The target is a YqgQ family protein from Bacillaceae: MKKTVFEVQQLLKRFGMFVYTGNRLGDLELMEEELHELYDMKMIDQDLYLEARMILKAEMTKERDKYESNN

The starting nanobody, numbered sequentially along its chain: EVQLVESGGGLVQPGGSLRLSCAASGRTFEDYSIGWFRQAPGKGRELVASIFSTGGNTYYPDSVEGRFTISRDNAKRMVYLQMNSLRAEDTAVYYCAAIPPTPRENDDLYWGQGTQVTVSS

A model of the two together, with the target as the first chain:
Amino acid sequence: MKKTVFEVQQLLKRFGMFVYTGNRLGDLELMEEELHELYDMKMIDQDLYLEARMILKAEMTKERDKYESNN
Amino acid sequence: EVQLVESGGGLVQPGGSLRLSCAASGRTFEDYSIGWFRQAPGKGRELVASIFSTGGNTYYPDSVEGRFTISRDNAKRMVYLQMNSLRAEDTAVYYCAAIPPTPRENDDLYWGQGTQVTVSS
């Protein structure tokens, strides 16, 4: 099954937790915090949490790479 | 804390195969989720495979689905990426990366140093 940031957004919306700010990296960081909160509250299991967290980390990595110059 | 070292990269012809290895050291390896990323010249790192600590579930993006297979051997503290039907666009530095199982830490991925894969005639 394809796993995307969109699917993580939909997951967070089901729990009323997603707030769009317009800053891509900031929104990803907020999504990760909201995801962690769901896991702490036992609303999602460990497999789903780790899967969604990897998706967010991968996208954050890609976003950071866009704005960082390497020599 | 976990430390990761990639190996198995090299030069291969289109249509060929390579198997990458990621050796892990440190605490309870079996609790970590592991991902393989790649970075082509001038591009950001992209996830190409992941395997989760529980249940053995895996993930692949469409670009490699059916060609790449991630697996793990917890007894040997190894994660493998079998790459088949390689194409020129698979040329990149390949990294393994780990997420610890502890959900309370705002921790970043633990990264290996990378291994070069070049697909060329």

All structures and binding changes here are computed, not measured, and reflect how a predictive model rates each variant's interface.

Round 1 swaps D107Y+D108W into the starting design, with a predicted verdict of strongly affinity-reducing. In CDR3, D107 hydrogen-bonds through its backbone to the target's K57, while D108 only grazes K57 and R64. The variant cannot be placed reliably on the target, perhaps because adjacent aromatics crowd the loop. The start remains the running best.

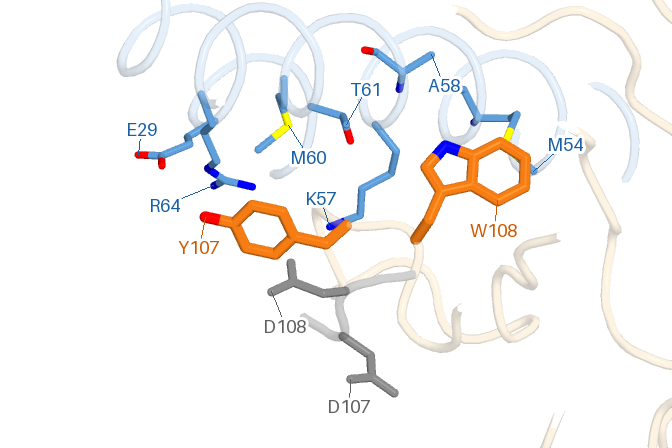
D107Y+D108W overlaid on the earlier pose near the target's K57 and R64, with old side chains gray, new ones orange and target residues blue. In every panel, a dashed line is a polar contact in that particular model; the text follows the consensus of the predictions, so the two can differ.

In round 2, the S50L+R104Y variant, set against the running best, is a far weaker predicted binder. S50 in CDR2 rests against the target's M54, and R104 in CDR3 against its H36. Both swaps trade polarity for a greasier side chain, but no dependable complex emerges to show which is responsible. Neither is kept.

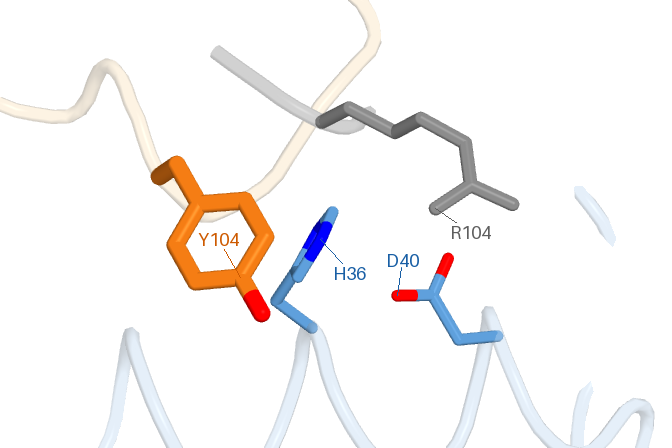
R104Y overlaid on the earlier pose, beside the target's H36 and D40.

For round 3's D108F variant, the predicted affinity holds steady. The aspartate only brushes the target's K57 and R64, and the phenylalanine finds no lasting partner. Elsewhere, framework D62 loses its salt bridge to the target's K2 at no evident net cost. The swap is set aside.

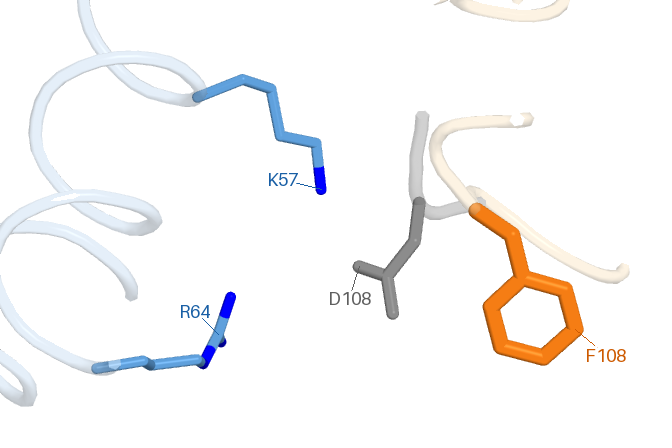
D108F with the target's K57 and R64.

With T102S in round 4, modelled binding is essentially unchanged. Threonine and serine at this CDR3 position both just skim the target's R53, so the missing methyl group probably contributes little. T102 stays.

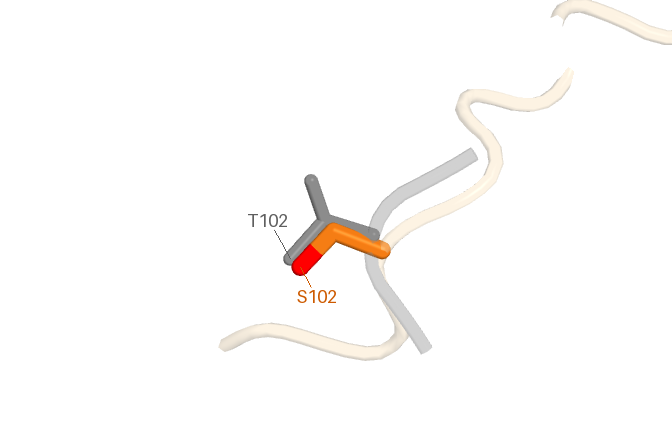
T102S, with no target residue close enough to be drawn.

In round 5, the model suggests that S50R+Y59W leaves affinity far lower than before. The binder's S50 lies against the target's M54, and Y59, also in CDR2, leans on the target's K3 and hydrogen-bonds to its backbone. Both replacements are bulkier and may not fit, though the variant's placement is too uncertain to tell. Both are dropped.

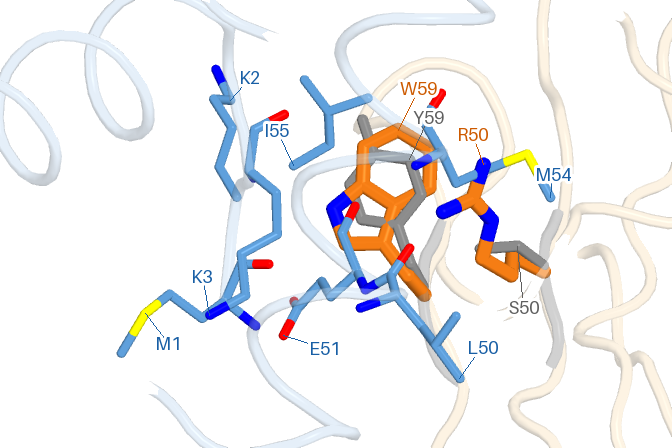
S50R+Y59W overlaid on the earlier pose, near the target's K3, E51 and M54.

For round 6's S50I+R104K variant, predicted binding deteriorates sharply. Lysine preserves the charge beside the target's H36, while isoleucine adds branched bulk beside its M54, and no trustworthy pose results. Every enlargement of S50 has now accompanied a large loss, suggesting that space there is tight, although none is tested alone. The running best stands.

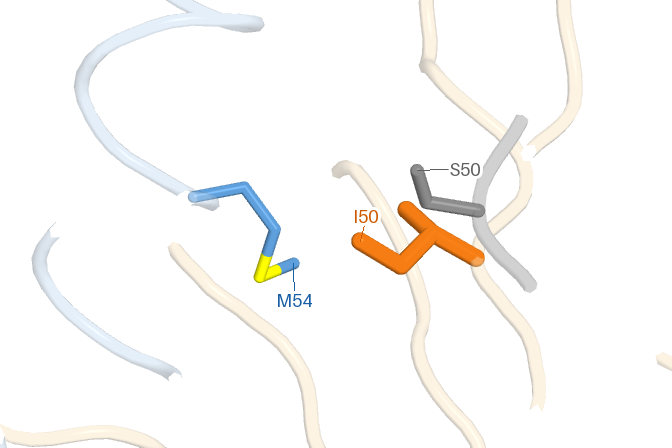
S50I beside the target's M54.

Round 7's F52W+R104Y is predicted to be affinity-neutral. In CDR2, F52 sits against the target's L50 and E51, whereas tryptophan meets D47 and E51. The binder's Y104 keeps contact with the target's H36 and adds hydrogen bonds to H36 and D40. These bring no net gain, so the pair is left behind, but tolerance of Y104 here casts suspicion on S50L in round 2.

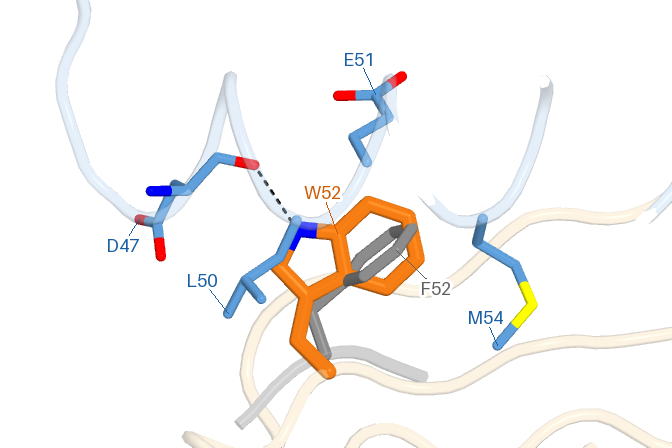
F52W among the target's D47, L50, E51 and M54.

In round 8, the P103S variant is computed to bind about as well as the running best. The CDR3 proline nestles against the target's H36 and Y49, while serine makes only glancing contact with these and R53. Proline's packing therefore seems dispensable, but serine offers no advantage and is not adopted.

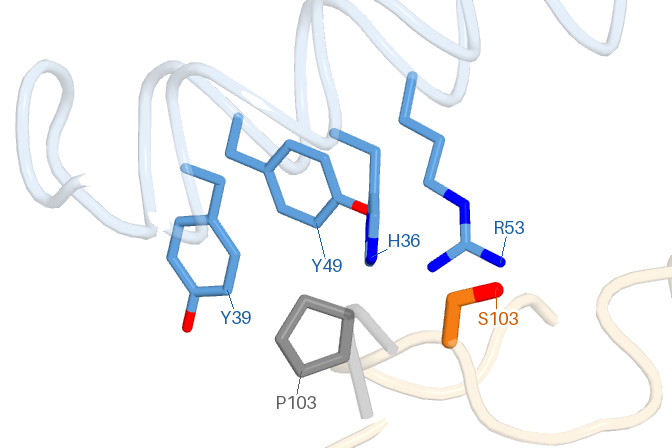
P103S with the target's H36, Y39, Y49 and R53.

For round 9's F52S+P103F variant, the predicted affinity improves. Serine 52 gives up the ring's contact with the target's L50 and E51 and lies at the edge of D47. Phenylalanine 103 leaves the target's Y49 but spreads across E32, E33 and H36. A broad ring suits histidine and the hydrocarbon stems of glutamates, a plausible source of the gain, though the swaps are not separated. Both enter the running best.

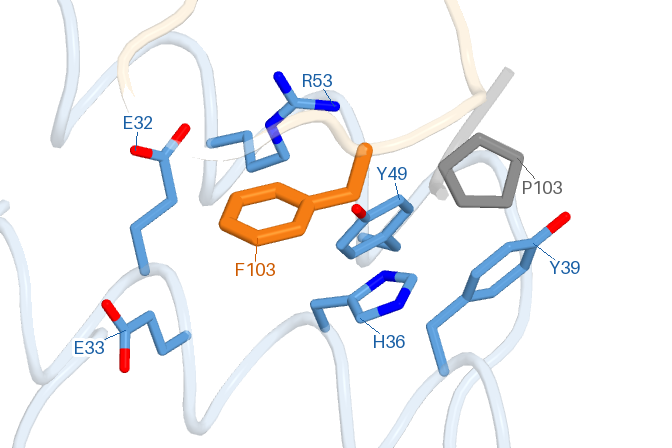
P103F with the target's E32, E33, H36 and Y49.

With D31G+S52K+S53E+F103L in round 10, modelled binding weakens drastically. The binder's D31, in CDR1, lightly meets the target's Q46 and L50, S52 and S53 border its D47, and F103 covers its E32, E33 and H36. Glutamate 53 could repel D47, and leucine lacks the flat ring, but without a credible complex these remain guesses. All are discarded.

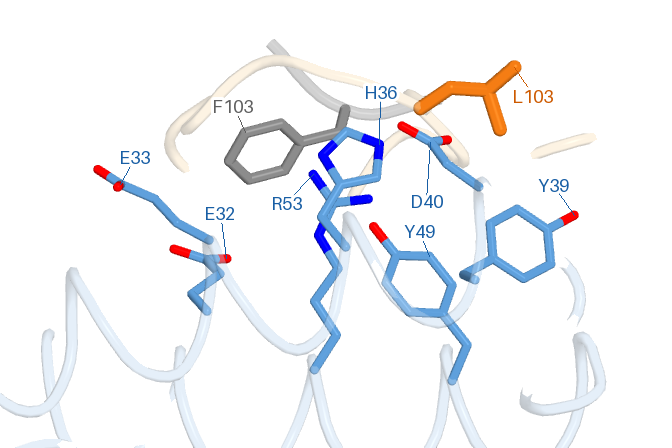
F103L near the target's E32, E33 and H36.

In round 11, the model suggests that I99F+L109G leaves affinity lower than before. In CDR3, I99 contacts the target's R53, M54 and K57, and phenylalanine retains only the latter two. Glycine 109 forfeits leucine's hold on M54 and K57. The binder's S50 regains contact with M54 and P101 gains a backbone hydrogen bond to the target's Y49, apparently too little to offset the lost packing. I99 and L109 stay.

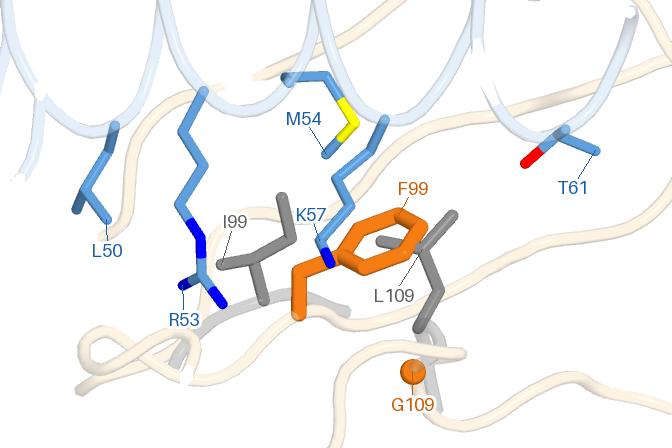
I99F+L109G with the target's R53, M54 and K57.

For round 12's Y59N+I99V variant, binding to the target probably improves. By now the binder's Y59 has no persistent contact, whereas asparagine settles against the target's K2 and K3 and hydrogen-bonds to the K3 backbone. Valine 99 keeps the target's R53 and M54 but lets go of K57. The compact amide, well suited to exposed backbone, is the likelier contributor, and both swaps are carried forward.

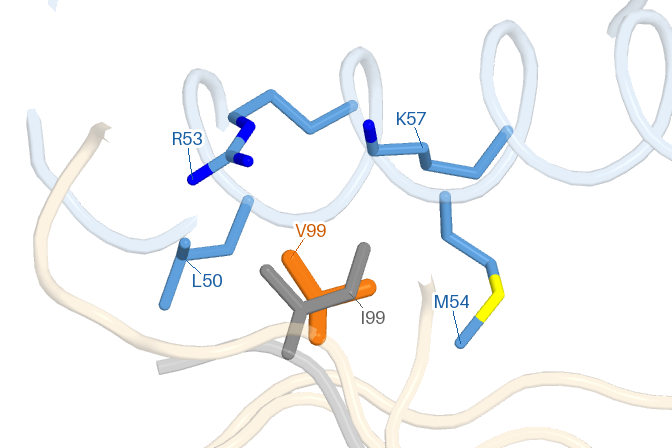
I99V with the target's R53, M54 and K57.

Round 13 brings S33R+G35Y+T54S+N59F, predicted to be strongly affinity-reducing. In CDR1, S33 rests on the target's L50 and G35 just reaches its M54, so large replacements may collide with that helix. Serine could preserve T54's hydrogen bond to the target's D47, but phenylalanine cannot make the side-chain hydrogen bonds available to N59. No reliable arrangement is found to single out a cause, and the set is rejected.

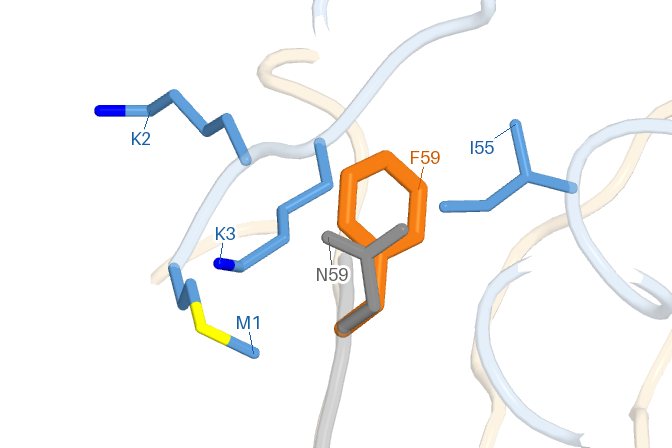
N59F overlaid on the earlier pose, near the target's M1, K2 and K3.

In round 14, the P100G variant, set against the running best, is a stronger predicted binder. This CDR3 position keeps its backbone hydrogen bond to the target's R53, and the changes appear around it. The backbones of the binder's P101 and T102 now bond to the target's Y49 and R53 respectively, and the binder's D31 bonds to Q46. An unfavorable approach between the binder's E105 and the target's E33 also disappears. Glycine's flexibility probably lets the loop settle more snugly, and the swap is kept.

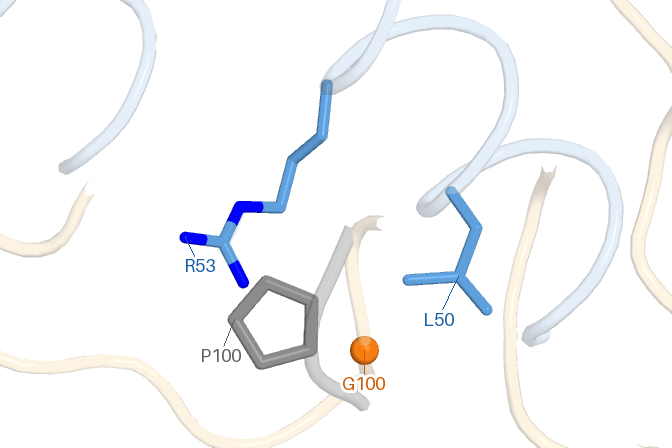
P100G beside the target's L50 and R53.

For round 15's S33A+I34V+V99I+P101A variant, the computed affinity improves. Alanine 33 retains contact with the target's L50, a good match for a methyl group, and position 34 remains marginal to its M54. The restored I99 contacts the target's R53 and M54. Alanine 101 exchanges proline's backbone bond to the target's Y49 for packing against Y39. These modest contact changes do not clearly explain the gain, and all four swaps join the running best.

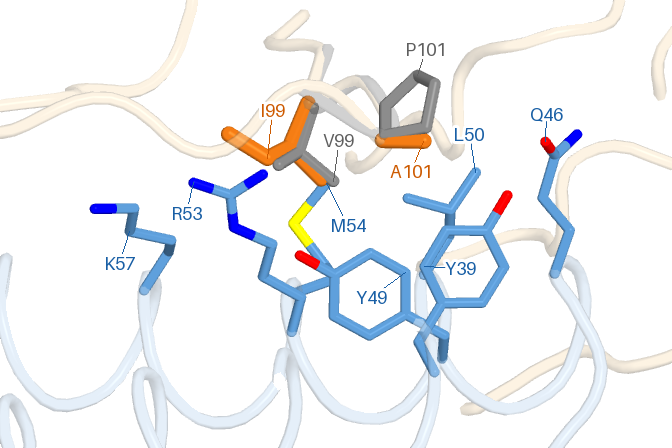
P101A+V99I with the target's Y39, Y49, R53 and M54.

With A33E+S52R+A101M+F103L in round 16, predicted binding weakens severely. The swaps put a charge against the target's L50, replace the serine now hydrogen-bonded to its D47, add bulk at its Y39 and remove the ring from its H36. The model settles on no convincing complex. As in round 10, a long basic residue at 52 comes with leucine at 103, so their effects cannot be told apart. Nothing is retained.

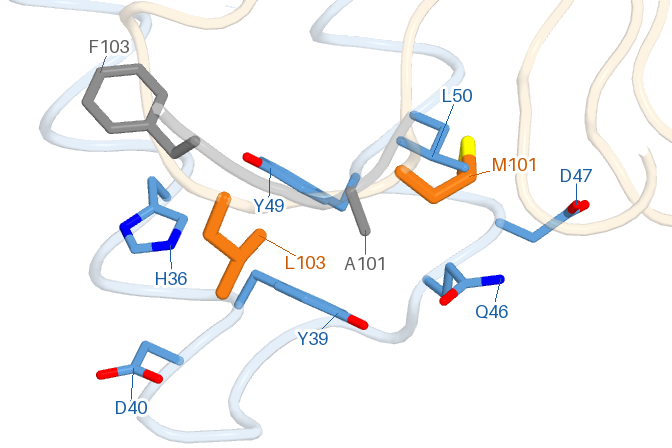
A101M+F103L overlaid on the earlier pose, near the target's H36, Y39 and Y49.

In round 17, the model suggests that S52L+N59Y leaves affinity lower than before. Leucine 52 touches the target's D47, L50 and E51 but cannot supply serine's hydrogen bond to D47. Tyrosine 59 keeps the target's K3 while losing K2 and the backbone bond. The binder's S53 also loses its bonds to D47 and A33 parts from L50, though F103 gains contact with the target's R53. The added packing seems a poor trade for the polar network, and the pair is dropped.

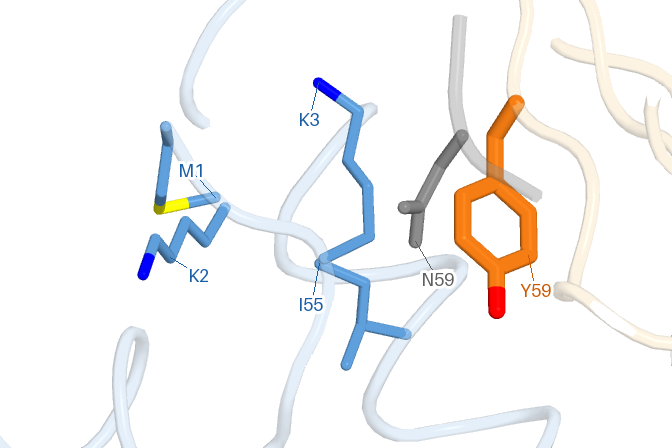
N59Y near the target's M1, K2 and K3.

The overall best is the round 15 design, which carries S33A+I34V+F52S+Y59N+P100G+P101A+P103F relative to the start. It has a confidently modelled interface and is predicted to bind far better than the starting nanobody.

Its sequence is: EVQLVESGGGLVQPGGSLRLSCAASGRTFEDYAVGWFRQAPGKGRELVASISSTGGNTNYPDSVEGRFTISRDNAKRMVYLQMNSLRAEDTAVYYCAAIGATFRENDDLYWGQGTQVTVSS

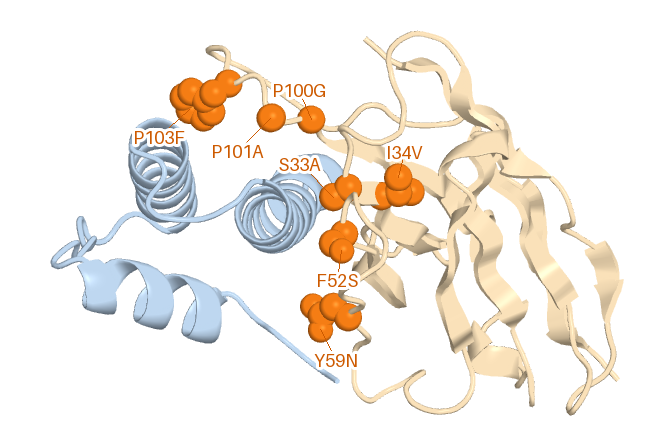
The whole final complex, with the target pale blue, the binder pale orange and side chains that differ from the start as orange spheres.

On this target, the predictions favor hydrophobic cover along the helix running from L50 to T61. The binder supplies it through A33 on L50, I99 and L109 around M54, and framework F37, L47 and W111 over M54, A58 and T61. Beyond these, framework R45 forms a salt bridge with the target's D65.

The polar sites appear to want compact hydrogen-bonding side chains: the binder's S52, S53, T54 and N57 around the target's D47, and N59 at the target's N-terminal K2 and K3. In CDR3, the favored combination is a flexible G100, a small A101 against the target's Y39 and an aromatic F103 over its E32, E33 and H36. The target's R53 then receives backbone bonds from G100 and T102 and a salt bridge from D107.

The predictions argue against enlarging binder positions 33, 35 or 50, putting long basic residues at 52, replacing N59 with an aromatic, or stripping the side chains of F103 and L109 down to smaller ones. These cautions come from combined swaps, so they are less certain than the modelled benefit of P100G, which is tested alone.